Fitting an antibody to an arginine-rich helix

A surface crowded with arginines is awkward to bind: each charged tip needs water or a polar partner, while the hydrocarbon stem beneath it suits nonpolar cover. The site on this target, the ribonuclease P protein component from an Actinomycetes bacterium, poses that problem along a helix and its neighboring strands. All structures and outcomes here are computed predictions, and none has been tested by experiment.

Target sequence: MLPRHNRIVEPGDFRQVVRRGDKRVTAHLIVYRCPSELVRVGVIVTAKCGNAVVRNTLRRRTRAITRTLIDGGSLTGDVIFRFRCEGSVPSFIELKSEIDDAVSAWSRP

Starting antibody Fv: VH: EVQLQESGAELVRPGTSVKMSCKAAGYSIKDHFMGWVKQRPGHGLEWIGDIITGNGLINYNEKFKGKATLTADTSSSTAYMQLSSLTSEDSALYYCARTSERIRHAYGYWGQGTLVTVSA VL: DIVMTQSPASLSASVGETVTITCRASENINNYLTWYQQKQGKSPQLLVYNANKLAEGVPSRFSGSGSGTQFSLKINSLQPEDFGSYYCQHDRTSPLTFGTGTKLEIK

The two are predicted to dock like this:
């Protein structure tokens, strides 16, 4: 479970990362990042992704994957994972691969 | 060029609601903030809030929370704002405005404005 | 809320003059400042973003400067189409707020 201090909770903070952050698009995600001494993760899932069970599963999986990246030191800053949900929902393997790819792009200069 | 076409002027009575629209021609509104701005003589410009289409993120100025409701329909590239419980203080010109893909933090495109007049 | 105060509220100038208008933020907004121009009866138009970057199509006679709490918009060699109102706006935090406005009139 991702601790509360590693979560973006304020709507204004979400807005700022989306407006000011670097953007990457993957098959199932739009990923935004602002550099920060904090390490915080936000997840955006809409009704297009499915019912409440599906949406909670996507949130839980995203938080679990990012917890591992935070613990390993490879994820820094404020990062938002927005699900596109255009026709398909990612499998766990797809989700992990896309998150790993997006995060690795920002851990390099 | 991106053009934002707002719905026509409204003459309405106090206590009612009005819903205005902002249609974006020639682009997808999916990854852009569509903002709404109120202008009255002597009061300058006031930010009401904005919405990123696909309904992933909606932000309101606290002053307008409960007054304004922002929605969007990506299939028609149209954003909406509803104002409820209208009073004379709501009489104003209302602009929609959109960010661009490159500049997501400033409103590069503006509609022509929707004039709302609240009169008994 | 961050209060944005513009100065002067109005000024008169002749074509060919150089003018500077200022915008003060009640707290640090870094360089998260935007300038808009609004001509009489028209919608606002983006002039400057990130305090000093010109929007596409904006003539080079416009320039923005400043950071933190103090910002300026300078217009060199005024043209007839430059008269109207100017507003600054921050996007440092929610809510976004606009400056009080500066009306630039032909002398």
């Amino acid at each position: 479970m991702l601790p509360r201090h590693n979560r973006i909770v304020e709507p204004g903070d979400f807005r700022q990362v989306v407006r000011r952050g670097d953007k990457r698009v993957t098959a199932h995600l739009i990923v935004y990042r602002c550099p920060s001494e904090l390490v915080r993760v936000g997840v955006i899932v809409t009704a297009k992704c499915g019912n409440a069970v599906v949406r909670n599963t996507l949130r839980r999986r995203t938080r679990a994957i990012t917890r591992t990246l935070i613990d390993g030191g490879s994820l820094t800053g404020d990062v938002i994972f927005r699900f596109r949900c255009e026709g398909s929902v990612p499998s766990f393997i797809e989700l992990k691969s896309e998150i790993d790819d997006a995060v690795s792009a920002w851990s390099r200069p | 060029e991106v053009q934002l076409q707002e719905s026509g002027a409204e003459l309405v009575r106090p206590g009612t609601s009005v819903k205005m629209s902002c249609k974006a021609a020639g682009y997808s509104i999916k990854d852009h903030f569509m903002g709404w701005v109120k202008q009255r003589p002597g009061h300058g410009l006031e930010w009401i809030g904005d919405i990123i289409t696909g309904n992933g993120l909606i932000n309101y100025n606290e002053k307008f929370k409960g007054k304004a409701t922002l929605t969007a329909d990506t299939s028609s590239s149209t954003a909406y704002m509803q104002l409820s419980s209208l009073t004379s203080e709501d009489s104003a010109l209302y602009y929609c405005a959109r960010t661009s893909e490159r500049i997501r933090h400033a409103y590069g495109y503006w509609g022509q404005g929707t004039l709302v007049t609240v009169s008994a | 809320d961050i209060v944005m105060t513009q100065s002067p509220a109005s000024l008169s100038a002749s074509v060919g003059e150089t003018v500077t208008i200022t915008c003060r933020a009640s707290e640090n907004i870094n360089n998260y400042l935007t300038w808009y121009q609004q001509k009489q009866g028209k919608s606002p138009q983006l002039l400057v973003y990130n305090a000093n970057k010109l929007a596409e199509g904006v003539p080079s006679r416009f320039s923005g400067s400043g950071s933190g709490t103090q910002f300026s918009l300078k217009i060199n060699s005024l043209q007839p189409e430059d008269f109207g109102s100017y507003y600054c706006q921050h996007d440092r935090t929610s809510p976004l707020t606009f400056g009080t406005g500066t009306k630039l009139e032909i002398k």

Numbering runs sequentially along each chain. Antibody residues carry the prefix VH or VL, and unprefixed residues belong to the target. The starting design serves as the current lead until a mutant scores above it.

The first mutant combines VH p.Phe33Tyr and VH p.Asp50Ser. The phenylalanine rests against Arg15, Val18 and Arg19, and the aspartate forms salt bridges with both arginines. Predicted binding is greatly reduced, and the model finds no reliable placement. Losing the negative charge is a plausible cause, though the added ring hydroxyl may also interfere.

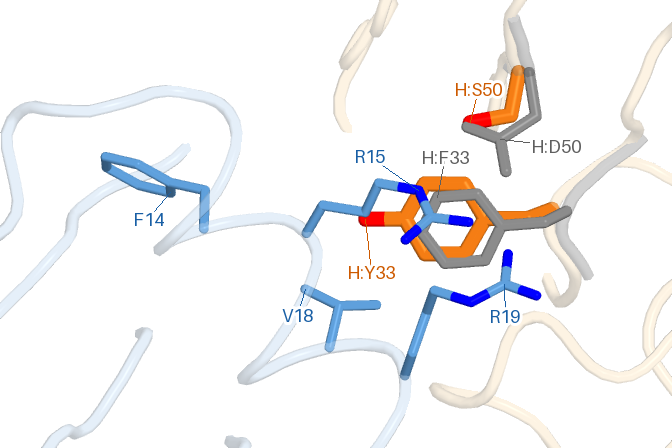
VH p.Phe33Tyr and VH p.Asp50Ser are overlaid on the earlier pose near Arg15, Val18 and Arg19, with old side chains gray, new ones orange and target residues blue. Only one of the repeated predictions is pictured each time, with dashes for its possible hydrogen bonds; the discussion ignores those that don't recur across predictions.

Next, VH p.Phe33Tyr comes with VH p.Ile52Leu, VH p.Arg104Lys and VH p.Tyr107Phe. VH Arg104 hydrogen-bonds to the backbone of Val18 and Gly21, while the isoleucine and tyrosine being replaced only graze the target. This mutant scores far below the current lead and has no dependable pose. Both mutants so far share VH Tyr33, but neither isolates it.

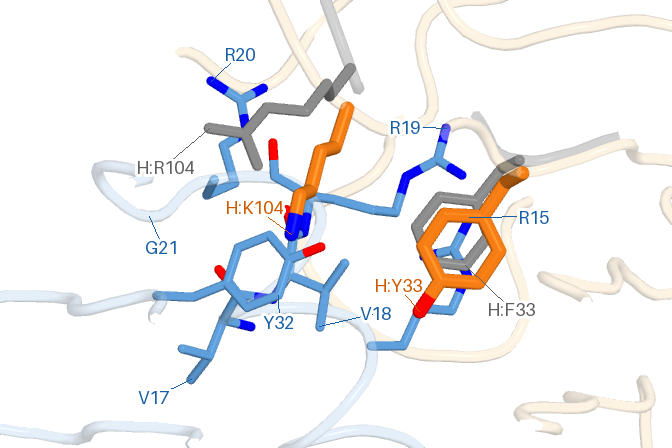
VH p.Arg104Lys and VH p.Phe33Tyr are overlaid on the earlier pose near Val18, Arg19 and Gly21.

VH p.His32Asp changes a CDR-H1 residue with no lasting target contact. Predicted affinity increases, and the mutant becomes the current lead. The aspartate makes no lasting contact either, so the benefit may come from longer-range attraction to this positive surface or from an effect on loop shape.

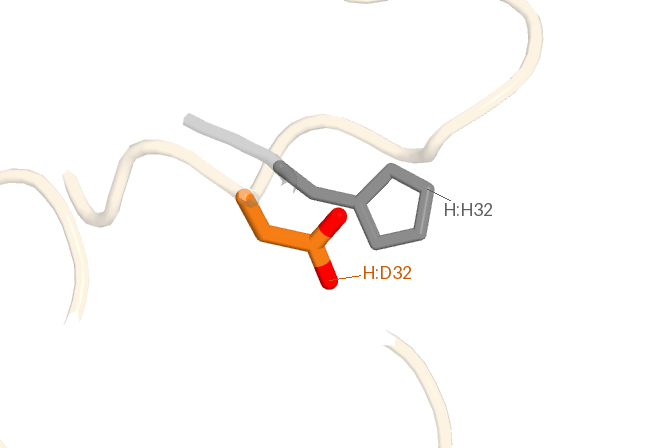
VH p.His32Asp appears with no target residue close enough to draw.

VH p.Ile52Leu is then paired with VL p.Arg92Tyr. The isoleucine lies against Arg82, and the arginine makes a backbone hydrogen bond with Gln16. The pair is predicted to be damaging. The leucine reaches Val18 as well as Arg82, but the tyrosine only brushes Gln16. This comparison alone cannot separate their effects.

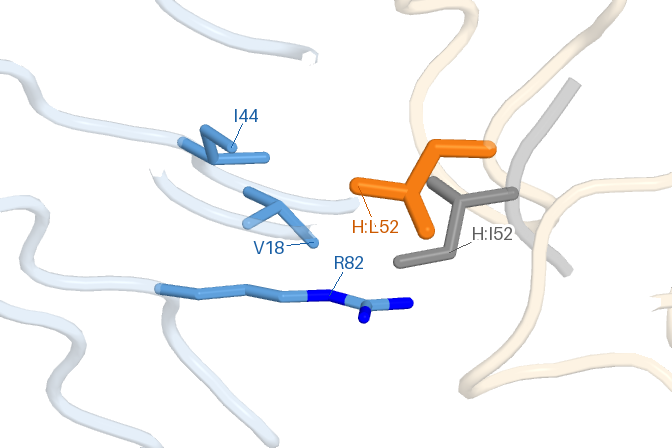
VH p.Ile52Leu is shown with Val18, Ile44 and Arg82.

On its own, VH p.Ile52Leu again replaces the side chain beside Arg82. Predicted binding is essentially unchanged, and the swap is not kept. The extra contact with Val18 apparently adds little, and suspicion for the preceding loss shifts to the VL swap.

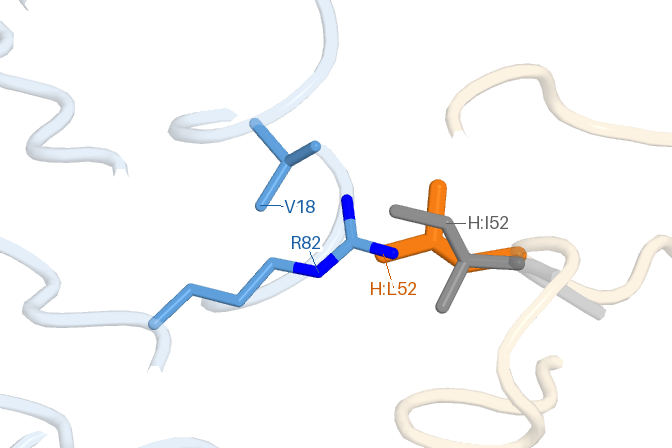
VH p.Ile52Leu is shown with Val18 and Arg82.

VH p.Arg104Tyr and VL p.Arg92Ser replace, respectively, the arginine bonded to the backbone of Val18 and Gly21 and the one beside Gln16. By the model, this mutant is far less likely to bind, and its placement is uncertain. Tyrosine probably cannot imitate the way arginine donates hydrogen bonds to carbonyls at a helix end, although the serine may contribute.

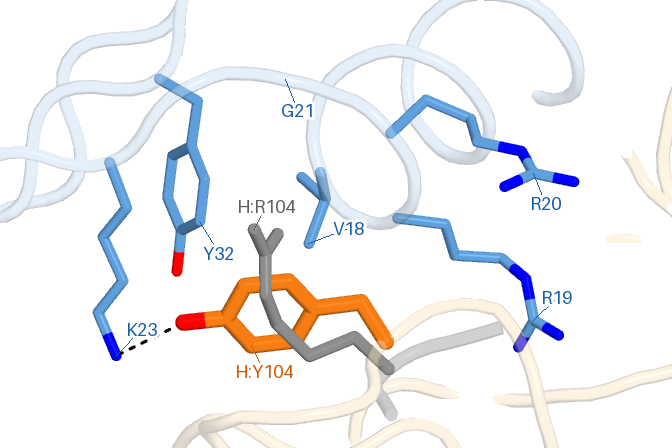
VH p.Arg104Tyr is shown near Val18, Arg19 and Gly21.

VL p.Arg92Tyr now comes alone, at the position with the backbone bond to Gln16. Predicted affinity decreases. That bond survives and VH even gains contacts, so the contacts do not explain the loss.

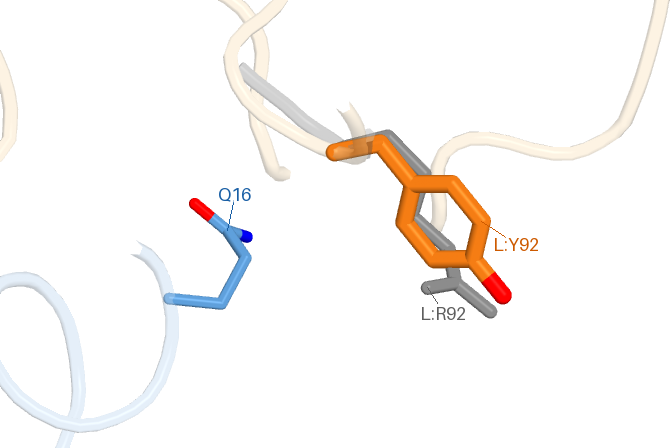
VL p.Arg92Tyr is shown beside Gln16.

VH p.Asn55Val alters a CDR-H2 residue that just reaches Thr46. The swap is predicted to be tolerated, and the current lead stands. Valine settles against Ile44, Thr46 and Arg82, but VH Ile52 loses Arg82, so the changes may cancel.

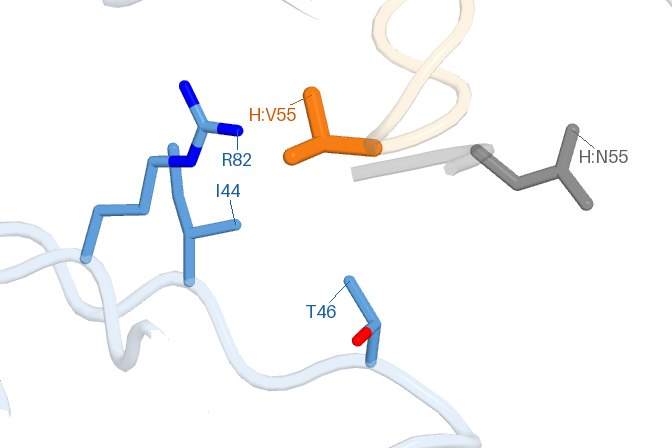
VH p.Asn55Val is shown with Ile44, Thr46 and Arg82.

Another mutant joins VH p.Asn55Val with VH p.Asn59Lys, VL p.Arg92Tyr and VL p.Pro95Gln. Beforehand, the asparagines lie by Thr46 and Arg15, the arginine bonds with Gln16, and the proline has no stable contact. Predicted binding is improved, and all four swaps enter the current lead. The valine covers Ile44 and Arg82, the lysine lies along Arg15, and VH Asp50 and VH Leu57 gain backbone hydrogen bonds with Arg15. A better seat for that arginine may explain the gain, but no single swap can claim it. Notice that a swap unfavorable alone can belong to a favorable set.

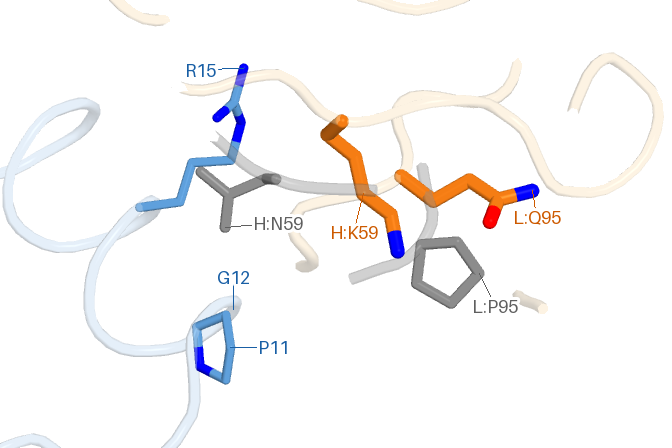
VH p.Asn59Lys and VL p.Pro95Gln are shown with Pro11, Gly12 and Arg15.

VH p.Ile58His and VH p.Arg104Ala change a marginal neighbor of Arg15 and the side chain holding the backbone of Val18 and Gly21. Predicted affinity decreases sharply. Alanine still touches Arg19 but cannot supply those hydrogen bonds, and the recently gained bonds with Arg15 also vanish. Both losses probably matter.

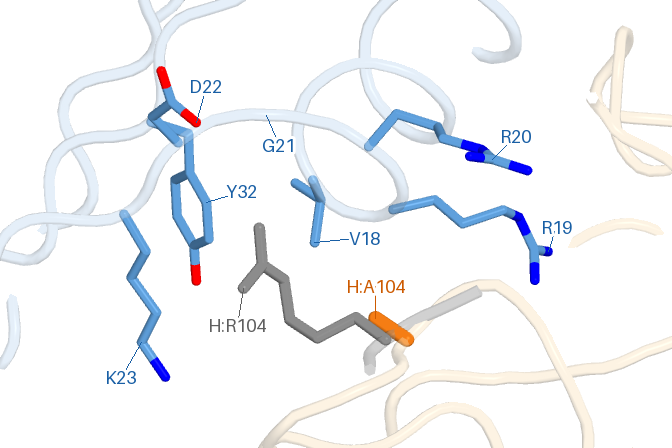
VH p.Arg104Ala is shown near Val18, Arg19 and Gly21.

VH p.Phe33Gln and VH p.His105Ser replace two rings, the first lying on Arg15, Val18 and Arg19, the second on Arg19 and Arg20. The mutant scores below the current lead. Glutamine hydrogen-bonds to Arg19 but gives up the other packing, while serine touches Arg20 without histidine's hydrogen bond to it. Thinner coverage of the helix is a likely cost.

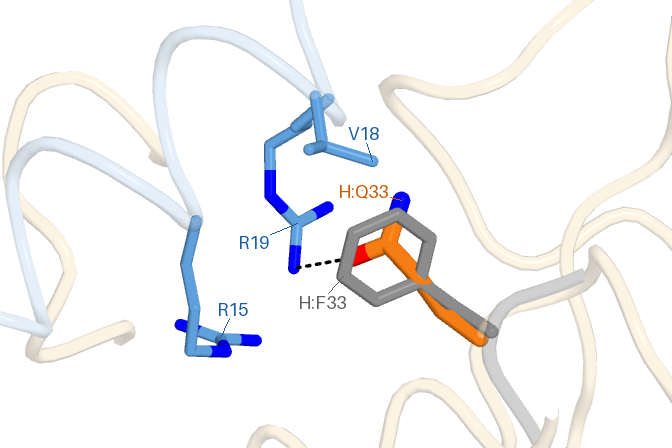
VH p.Phe33Gln is shown with Arg15, Val18 and Arg19.

VH p.Ile51Tyr and VL p.Tyr92Ala affect residues that skim Arg15 and Gln16, respectively. The pair is predicted to be advantageous and joins the current lead. Both new side chains remain peripheral, but VL Ser94 now hydrogen-bonds with Arg15, while some packing on that arginine disappears. The benefit therefore seems indirect, and either swap could be responsible.

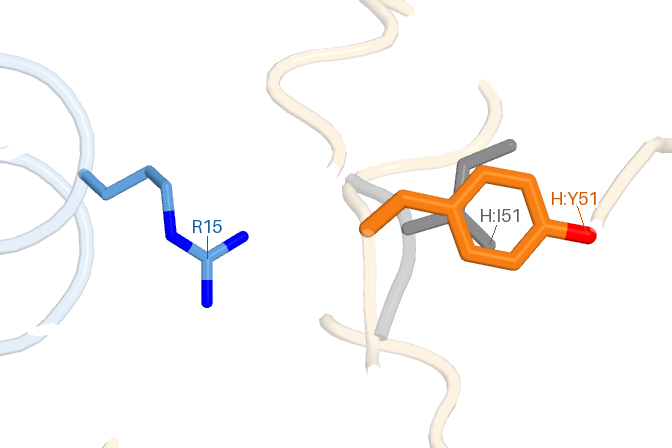
VH p.Ile51Tyr is shown with Arg15.

VL p.Leu96Lys replaces a CDR-L3 side chain resting on Arg19. The swap is predicted to be severely damaging, leaving no trustworthy pose. Lysine probably brings a repelling charge to a spot where leucine offers nonpolar cover.

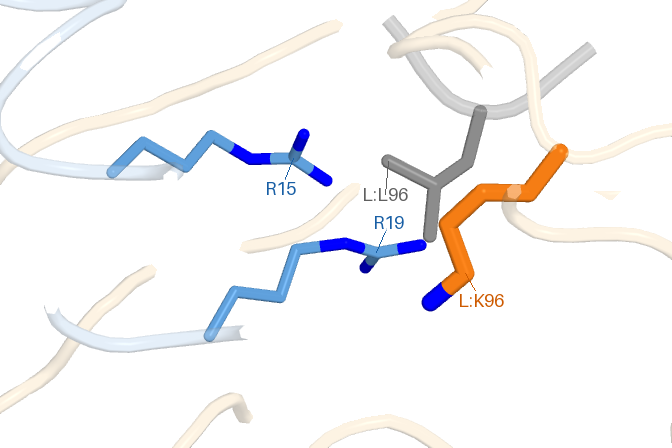
VL p.Leu96Lys is shown with Arg15 and Arg19.

VH p.Tyr51Ile, VH p.Val55Asn, VL p.Ala92Arg and VL p.Gln95Pro restore starting residues. Of those replaced, only the valine has substantial contacts, with Ile44 and Arg82. The mutant scores far below the current lead and cannot be placed reliably. It retains VH Asp32 and VH Lys59, which suggests that the lysine does not deliver the later gains unaided.

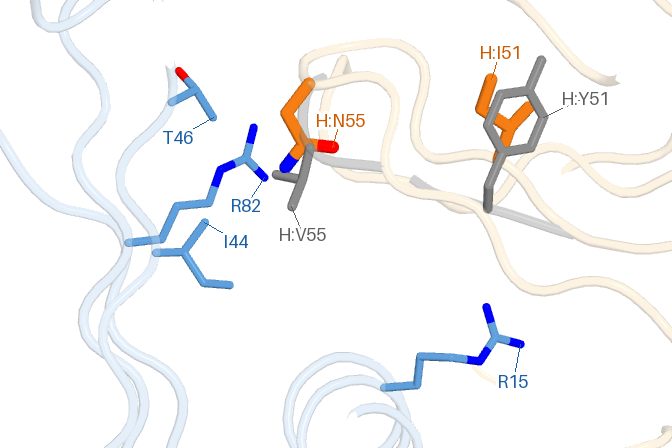
VH p.Val55Asn and VH p.Tyr51Ile are overlaid on the earlier pose near Arg15, Ile44, Thr46 and Arg82.

VH p.Leu57Ile reshapes a residue that leans on Phe14 and makes a backbone hydrogen bond with Arg15. Predicted binding is reduced. Isoleucine keeps that bond but trades Phe14 for packing against Arg15, and VL Ser94 loses its bonds to Arg15. Branching closer to the backbone seems to disturb this fit.

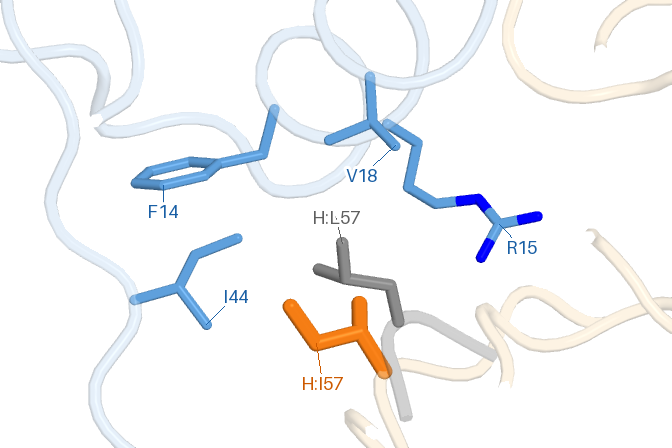
VH p.Leu57Ile is shown with Phe14 and Arg15.

VH p.Ile58Ser and VH p.Arg104Lys come with VL p.Asp91Val and VL p.Leu96Val. The isoleucine grazes Arg15, the arginine grips the backbone at the helix end, the aspartate pairs with Arg20 and bonds with Gln16, and the leucine covers Arg19. By the model, the mutant is less likely to bind. The Arg20 salt bridge is gone, and the lysine loses the bonds to Val18 and Gly21 while approaching the like charge of Lys23. Any of these could contribute.

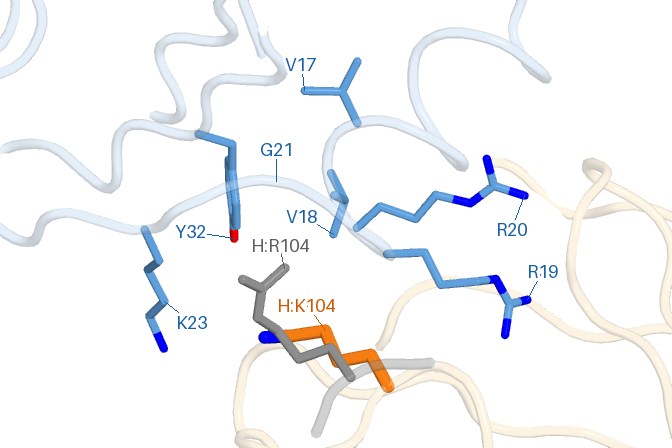
VH p.Arg104Lys is shown near Val18, Arg19, Gly21 and Lys23.

The best design overall carries VH p.His32Asp, VH p.Ile51Tyr, VH p.Asn55Val, VH p.Asn59Lys, VL p.Arg92Ala and VL p.Pro95Gln. It scores far above the start, with a confidently predicted interface.

Final sequences: VH: EVQLQESGAELVRPGTSVKMSCKAAGYSIKDDFMGWVKQRPGHGLEWIGDYITGVGLIKYNEKFKGKATLTADTSSSTAYMQLSSLTSEDSALYYCARTSERIRHAYGYWGQGTLVTVSA VL: DIVMTQSPASLSASVGETVTITCRASENINNYLTWYQQKQGKSPQLLVYNANKLAEGVPSRFSGSGSGTQFSLKINSLQPEDFGSYYCQHDATSQLTFGTGTKLEIK

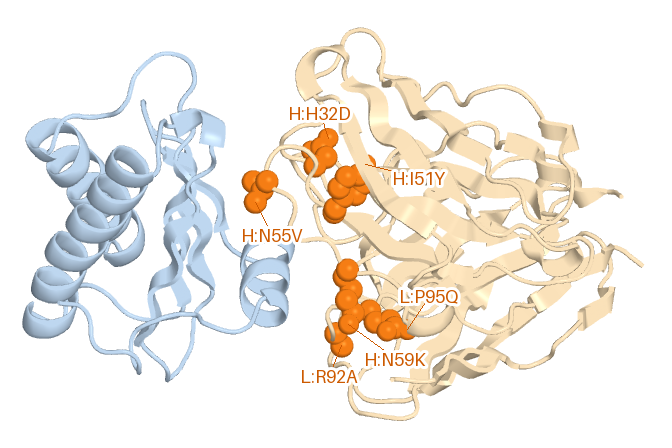
The final complex shows the target in pale blue and the antibody in pale orange, with side chains that differ from the start as orange spheres.

The predictions favor a binder that serves both parts of each target arginine. Acids meet the tips: VH Asp50 at Arg15 and Arg19, VL Asp91 at Arg20, and VH Asp31 at Arg82. VL Ser94 adds hydrogen bonds to Arg15, as VH His105 does to Arg20. Nonpolar side chains cover the stems and nearby hydrophobic patches, with VH Phe33 on Val18 and Arg19, VL Leu96 on Arg19, VH Leu57 on Phe14, and VH Val55 on Ile44 and Arg82. Arginine appears preferred at VH 104 for bonding to the helix end, although its replacements all come with other swaps.

The predictions disfavor lysine at VL 96, isoleucine at VH 57, and combinations that remove the central acids or replace VH Phe33. The modelled gains come from keeping that core intact while changing residues around its edge.